The target is the N-terminal domain-containing protein of a PadR transcription regulator, from a family known for winged-helix DNA-binding domains.

Its sequence is: MKIENTKAQMRKGVLEYCILSILRDEDAYVAEILDTLKDAKLLVVEGTIYPLLTRLKNAGLLSYRWEESTSGPPRKYYGLTETGKLFLKELSSTWDDLHNAVTKVTTKKTKQDE

We start from this helical, 66-residue minibinder: SIDFSGMSEDELYLAVLPLLKEAALAVMNGEMSSKEFYDFYEDLAKQIKYPYVAEHVYDRIYDELN

Modelled complex:
């Protein structure tokens, strides 16, 4: 088993929260979303992000628009809907709860007396 | 018209690739407006079981052309 596969699986559970947070700040192309995740060390397989973005869009959390170009083909930009902004606030609370729970479980062992 | 029903994600990828590439090149050549491209893309996406495949294909075409 390769450690990188295990690391990717551990990060998968927070990916929606990260994507919504990226789009809260600024509309973005898919490539920019992937670059931001990569820079933060949340490496995502490219084929994984497209079904996820579609699911978030179909849930009404994201929308997109086309950016026109006079000299080349247009490109899709994603952004949060108002529903997406409200949902993100709830995910932030969920993240806080998850972080606290994981911390309680993973730190109980380190300073045990004999 | 092309019948996409029953295609896997991999089969859809291969089927939509030439359609989207031809449309993108038509925009670059002035043979298709951006509005016509948007309408073509959205109509194509409505016809396929996995619309995200069209987006993945188009992003790859975009990178290839730039």
């Amino acid at each position: 088993m390769k450690i990188e596969n295990t690391k990717a699986q551990m990060r998968k559970g927070v990916l929606e929260y990260c994507i919504l947070s990226i789009l809260r700040d600024e509309d973005a192309y898919v490539a920019e979303i992937l670059d931001t995740l990569k820079d933060a060390k949340l490496l995502v397989v490219e084929g994984t992000i497209y079904p996820l973005l579609t699911r978030l869009k179909n849930a009404g959390l994201l929308s997109y628009r086309w950016e026109e170009s006079t000299s080349g083909p247009p490109r899709k930009y994603y952004g949060l809907t108002e529903t997406g902004k409200l949902f993100l606030k709830e995910l932030s609370s969920t993240w806080d709860d998850l972080h606290n729970a994981v911390t309680k479980v993973t730190t109980k062992k380190t300073k045990q007396d004999e | 018209s092309i019948d996409f029903s029953g295609m896997s994600e991999d089969e859809l990828y291969l089927a939509v690739l030439p359609l989207l590439k031809e449309a993108a090149l038509a925009v670059m050549n002035g043979e298709m407006s951006s509005k016509e491209f948007y309408d073509f893309y959205e109509d194509l996406a409505k016809q396929i079981k996995y619309p995200y495949v069209a987006e993945h294909v188009y992003d790859r075409i975009y990178d290839e052309l730039n």

The site on the target combines a helical face, carrying Glu46, Tyr50, Pro51 and Thr54, with strands that display Tyr64, Trp66, Arg75, Lys76 and Tyr78. A loop between the strands adds Glu68, Pro73 and Pro74. All structures and effects on binding here are computed, and none has been tested experimentally. Each mutant is made from, and compared with, the best design so far, which we'll call the template.

We begin with Tyr52 to Ile, in the binder's third helix, where the tyrosine lies against target Tyr50, Pro51 and Thr54. Predicted affinity is lower. The mutant cannot be placed reliably, so we can only infer that the broad ring suits this patch better than a branched chain.

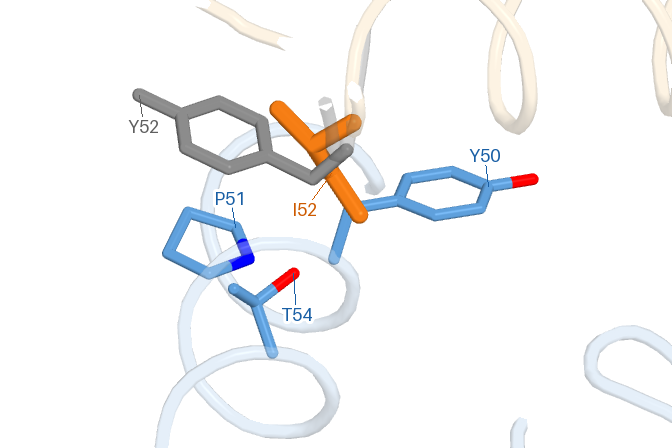
Tyr52 to Ile, with the old side chain gray, the new one orange, and target Tyr50, Pro51 and Thr54 blue. Throughout, dashed lines are the polar contacts of just the one model drawn; the discussion ignores those that don't recur across predictions.

In the second helix, Ser34 to Thr changes a residue touching the target's Glu68. The swap is predicted to be neutral, and the template stays. Threonine adds a hydrogen bond to Glu68, and binder Tyr41 gains one to target Lys76, without evident benefit.

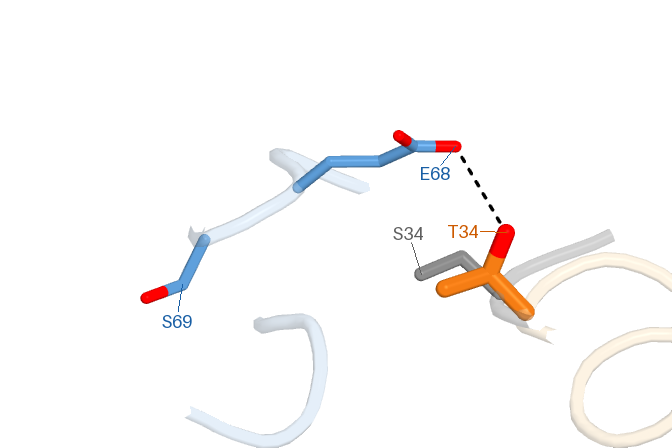
Ser34 to Thr beside target Glu68 and Ser69.

His56 to Phe replaces a third-helix ring that rests on target Glu46 and Tyr50. The modelled interaction is about as strong as before, so histidine remains. Phenylalanine meets the same partners, suggesting that either ring can fill this space.

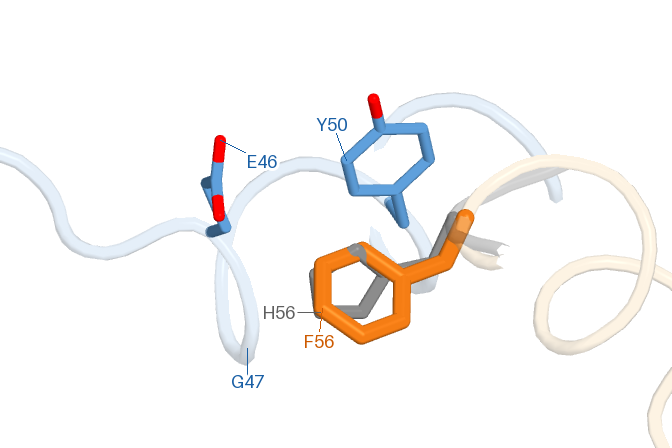
His56 to Phe with target Glu46, Gly47 and Tyr50.

Nearby comes Tyr58 to Arg. This tyrosine contacts target Trp66, Pro73 and Pro74 and hydrogen-bonds to the backbone of Pro74. The swap is predicted to be deleterious. The binder sits differently and arginine finds no lasting partner, probably because a flexible, charged chain substitutes poorly for a ring among rings.

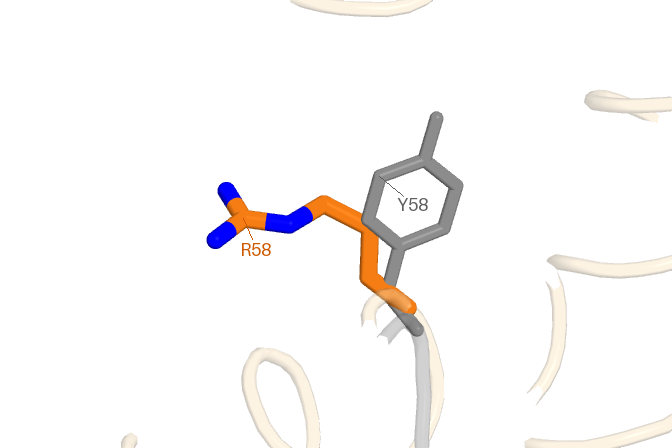
Tyr58 to Arg, with the old binder laid onto the new pose and no target residue near enough to draw.

Now we pair Ala24 to Tyr, in the first helix, with Tyr41 to His, in the second. The alanine only grazes target Pro73, while Tyr41 lies against target Trp66 and Lys76. Predicted affinity is higher, and this mutant becomes the template. Tyr24 rests on Pro73, and His41 keeps only Trp66. Binder Ser34 also reaches target Pro74, while binder Tyr38 loses its hydrogen bond to target Glu68. Covering proline with an aromatic ring may help, but we cannot credit either swap alone.

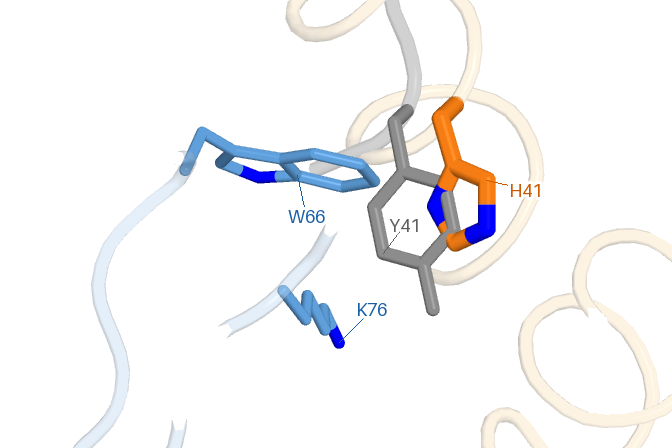
Tyr41 to His beside target Trp66 and Lys76.

The next mutant combines Met28 to Leu and Tyr52 to Leu. The first-helix methionine touches target Gly72 and Pro73, and the tyrosine spans target Tyr50, Pro51 and Thr54. The modelled interaction gets weaker. Leu28 retains only Pro73 and Leu52 only Tyr50, while binder Phe37 and Tyr58 lose loop contacts. Reduced coverage at either position could be responsible.

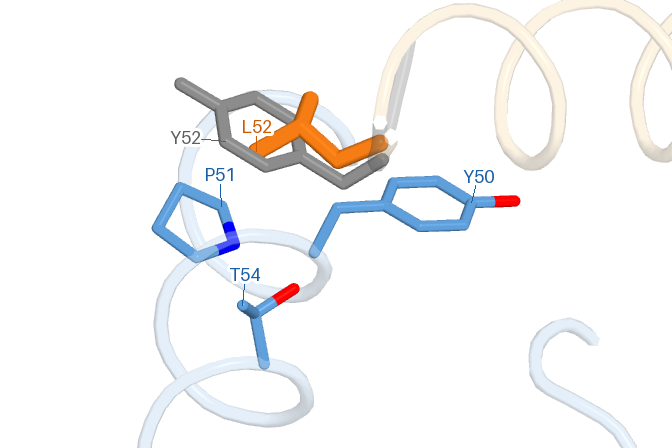
Tyr52 to Leu with target Tyr50, Pro51 and Thr54.

Tyr52 to Asp with His56 to Glu changes both the ring over that same patch and the ring against target Glu46 and Tyr50. Predicted affinity is far lower, and no dependable arrangement of the complex emerges. Lost ring packing and repulsion from Glu46 are both plausible causes.

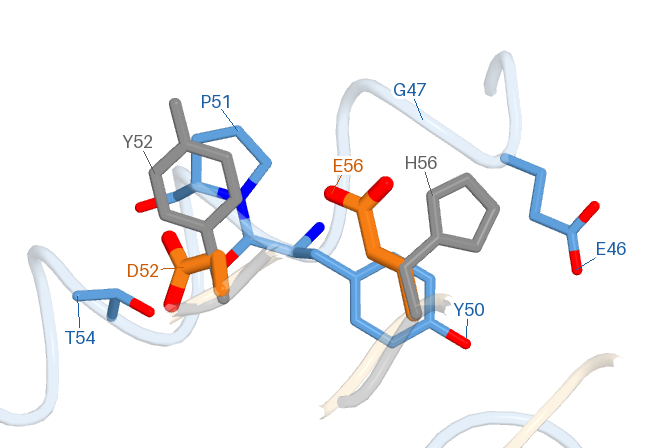
Tyr52 to Asp and His56 to Glu, laid onto the template's pose, with target Glu46, Tyr50, Pro51 and Thr54.

Consider Val27 to Ala with Glu42 to Gln. The first-helix valine touches target Pro73, and the second-helix glutamate hydrogen-bonds to target Tyr64 and Trp66. Together the swaps are predicted to be deleterious. Alanine still reaches Pro73, but glutamine holds no stable contact, and binder Tyr52 leaves target Thr54. A carboxylate may accept those hydrogen bonds better than an amide, though the effects aren't separated.

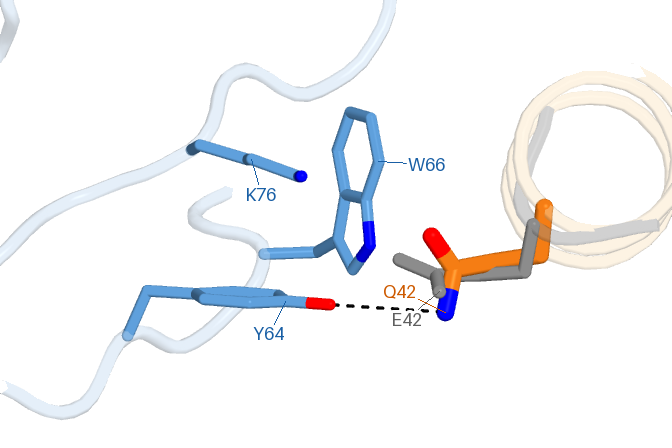
Glu42 to Gln near target Tyr64, Trp66 and Lys76.

Glu55 to Asp shortens a third-helix residue that touches target Tyr50, forms a salt bridge with Lys76 and hydrogen-bonds to Tyr78. The modelled interaction gets stronger, and Asp55 joins the template. It keeps Tyr50 and the salt bridge but gives up Tyr78. The contacts don't explain the gain; perhaps a shorter chain costs less to hold still.

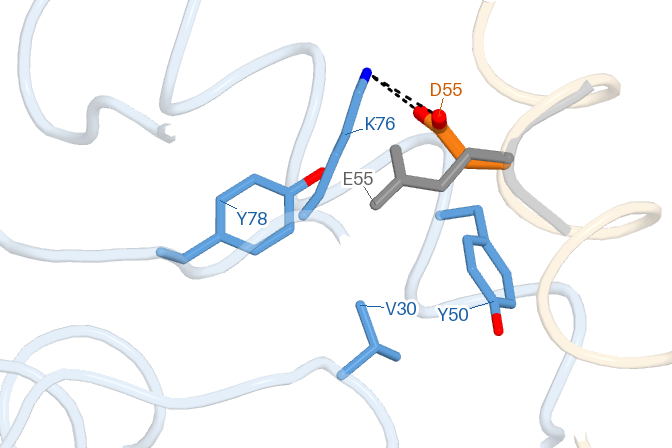
Glu55 to Asp among target Val30, Tyr50, Lys76 and Tyr78.

Next, Phe37 to Val accompanies Arg60 to Asn. The second-helix phenylalanine contacts target Trp66, Pro73 and Pro74, and the third-helix arginine forms a salt bridge with target Glu46. Predicted affinity is lower. Val37 has no persistent partner, Asn60 merely brushes Glu46, and binder Tyr58 loses part of its hold. New polar contacts from binder His56, Tyr62 and Asp63 apparently cannot compensate.

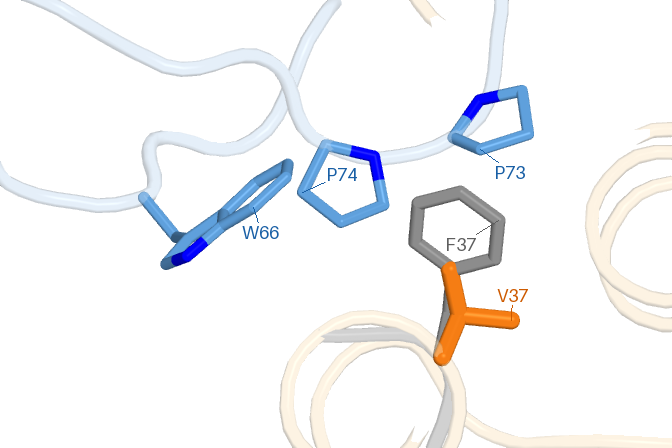
Phe37 to Val with target Trp66, Pro73 and Pro74.

Glu42 to Val with Asp55 to Phe replaces the acid bonded to target Tyr64 and Trp66 and the acid paired with target Lys76. The modelled interaction gets much weaker. Val42 falls out of contact, while Phe55 touches target Tyr50 and Lys76 without a salt bridge. Losing these polar anchors probably matters, though their shares are unknown.

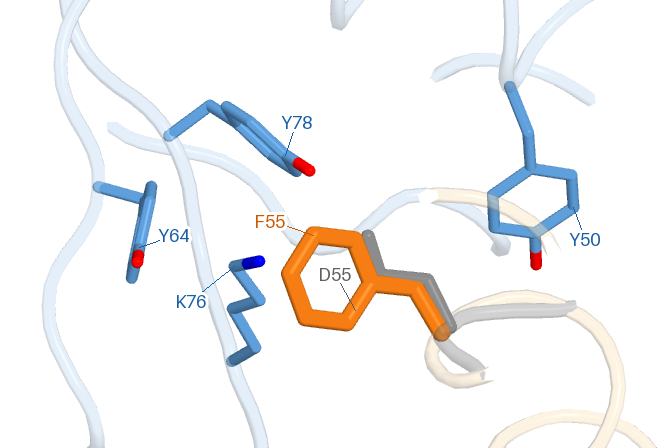
Asp55 to Phe among target Tyr50, Tyr64, Lys76 and Tyr78.

Now take Tyr52 to Asp alone, again replacing the ring over target Tyr50, Pro51 and Thr54. It is predicted to be strongly deleterious, leaving the binder's placement uncertain. So this swap needs no help from Glu56 to cause a large loss, likely because a small, charged group is a poor cover for this mostly nonpolar patch.

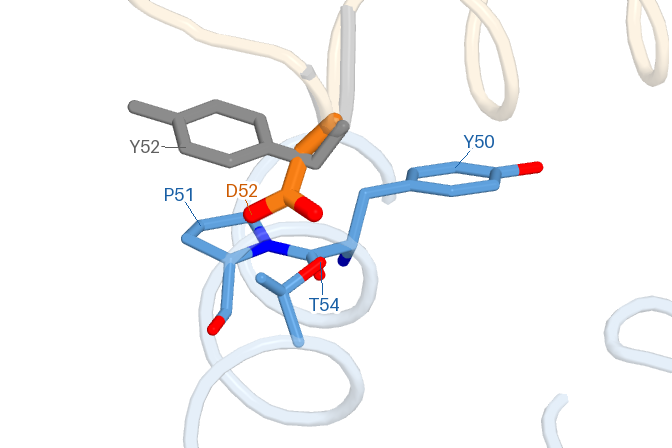
Tyr52 to Asp, laid onto the template's pose, with target Tyr50, Pro51 and Thr54.

Back in the second helix, Tyr38 to Val replaces a ring leaning on target Trp66. Predicted affinity is higher, and we carry Val38 forward. Valine touches both Trp66 and target Pro74, and binder Glu42 settles against Trp66, although binder Met28 and Phe37 shed some contacts. A compact side chain may let this helix fit more comfortably.

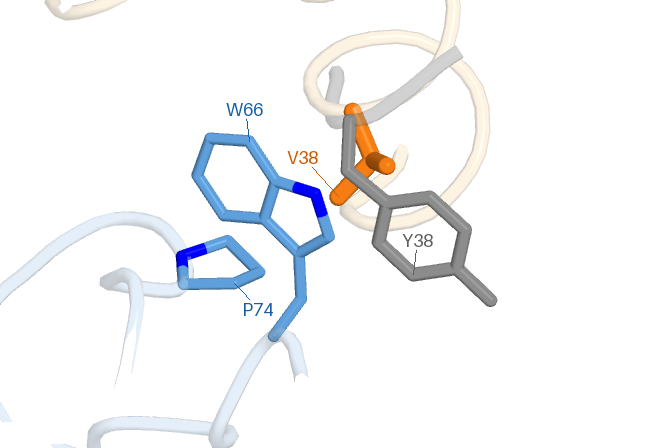
Tyr38 to Val beside target Trp66 and Pro74.

Tyr24 to Ala with Val38 to Glu changes the ring on target Pro73 and the valine on target Trp66 and Pro74. The modelled interaction gets weaker. Both new residues keep those partners, but Glu38 sits near the target's Glu68, and neighbouring contacts rearrange. Charge repulsion, thinner coverage of the proline, or both could account for it.

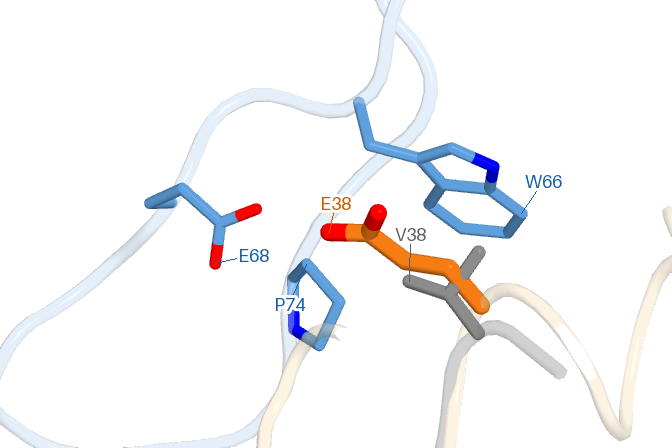
Val38 to Glu with target Trp66, Glu68 and Pro74.

Tyr58 to Phe removes a hydroxyl. In this template the tyrosine touches target Trp66, Pro74 and Arg75 and hydrogen-bonds to the backbone of Pro73 and Pro74. Predicted affinity is essentially unchanged, so tyrosine stays. Phenylalanine lies against Pro73, Pro74 and Arg75, while binder Tyr24 gains a hydrogen bond to the backbone of target Ser71. The ring seems more important than its hydroxyl.

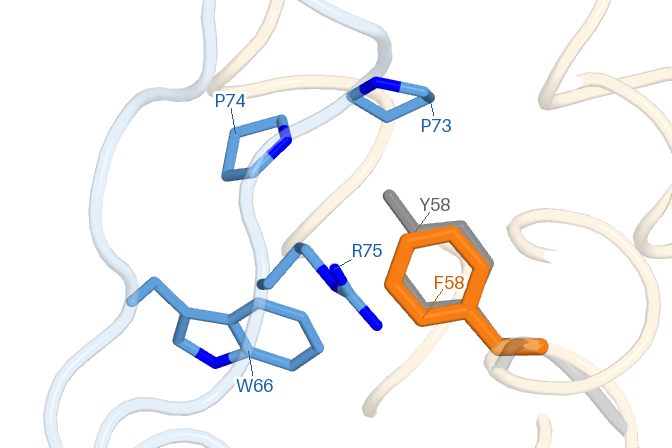
Tyr58 to Phe among target Trp66, Pro73, Pro74 and Arg75.

With Asp55 to Trp, we return to the residue touching target Tyr50 and paired with Lys76. Predicted affinity is much lower. Tryptophan reaches both but cannot form the salt bridge, and binder Tyr58 and Asp59 lose contacts with target Arg75. As with phenylalanine, lost charge and added bulk are the likely causes.

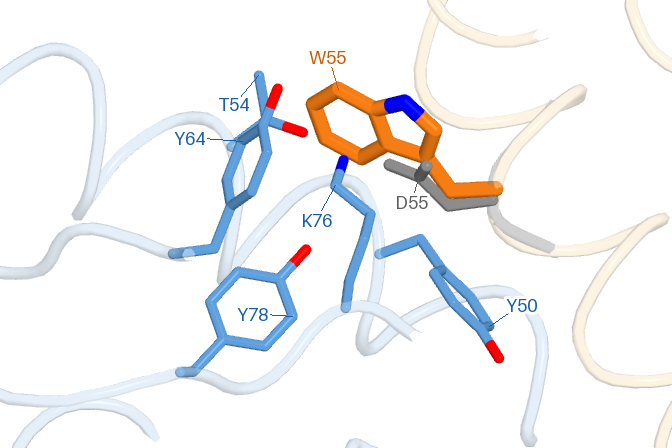
Asp55 to Trp with target Tyr50, Thr54, Tyr64, Lys76 and Tyr78.

Further along the third helix is Tyr62 to Trp. The tyrosine hydrogen-bonds to target Ser69 and touches Gly72 and Arg75. This swap is predicted to be neutral and isn't kept. Tryptophan spreads over those residues and target Pro73, perhaps trading the hydrogen bond for broader packing.

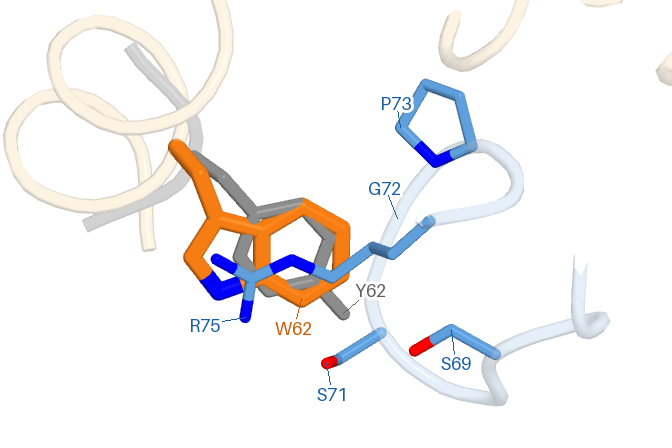
Tyr62 to Trp beside target Ser69, Ser71, Gly72, Pro73 and Arg75.

Val38 to Leu lengthens the side chain on target Trp66 and Pro74. The modelled interaction gets weaker. Leucine keeps both partners, but binder Glu42 no longer nestles against Trp66, and binder Asn66 loses its hydrogen bond to the backbone of target Ser71. Since tyrosine also ranks below valine, space here appears limited.

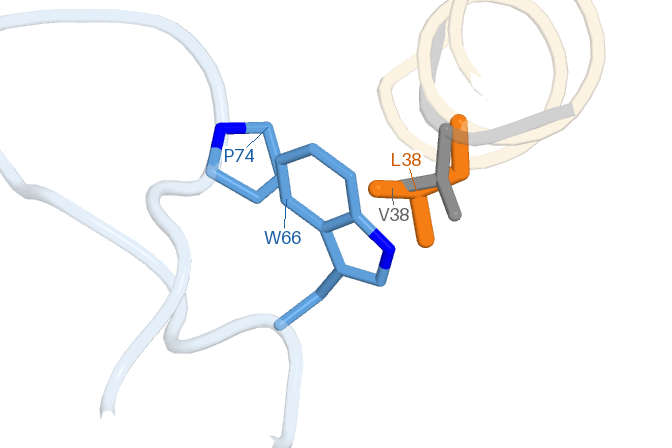
Val38 to Leu with target Trp66 and Pro74.

The best design overall carries Ala24 to Tyr, Tyr38 to Val, Tyr41 to His and Glu55 to Asp. Its predicted affinity is far higher than the starting design's, and its interface is modelled with confidence.

Here is its sequence: SIDFSGMSEDELYLAVLPLLKEAYLAVMNGEMSSKEFVDFHEDLAKQIKYPYVADHVYDRIYDELN

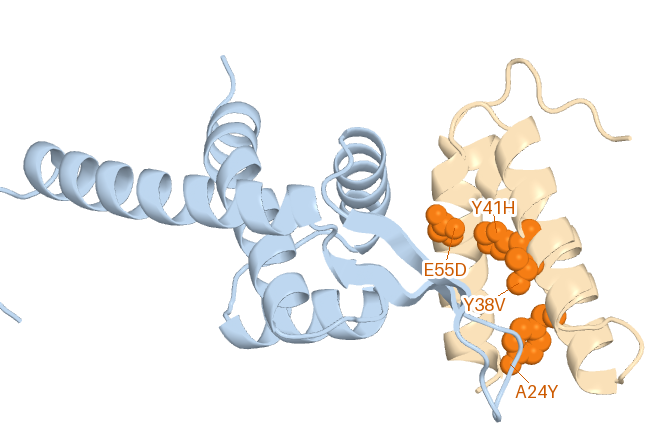
The final complex, with the target pale blue, the binder pale orange, and side chains that differ from the start as orange spheres.

So what does this target want? On the binder's third helix, the predictions favor tyrosine at 52 over target Tyr50, Pro51 and Thr54, a short acid at 55 facing target Lys76, and tyrosine or phenylalanine at 58 against the loop's prolines. On the second helix, they favor compact valine at 38 beside target Trp66. Binder positions 34, 56 and 62 tolerate the similar shapes tried.

Paired swaps give less certain support to binder Tyr24 with His41, and to keeping Phe37 on the target's loop, Glu42 on its Tyr64 and Trp66, and Arg60 on its Glu46. The predictions argue against aliphatic residues at 52, arginine at 58 and larger side chains at 38, and most strongly against aspartate at 52 or a bulky aromatic in place of the acid at 55.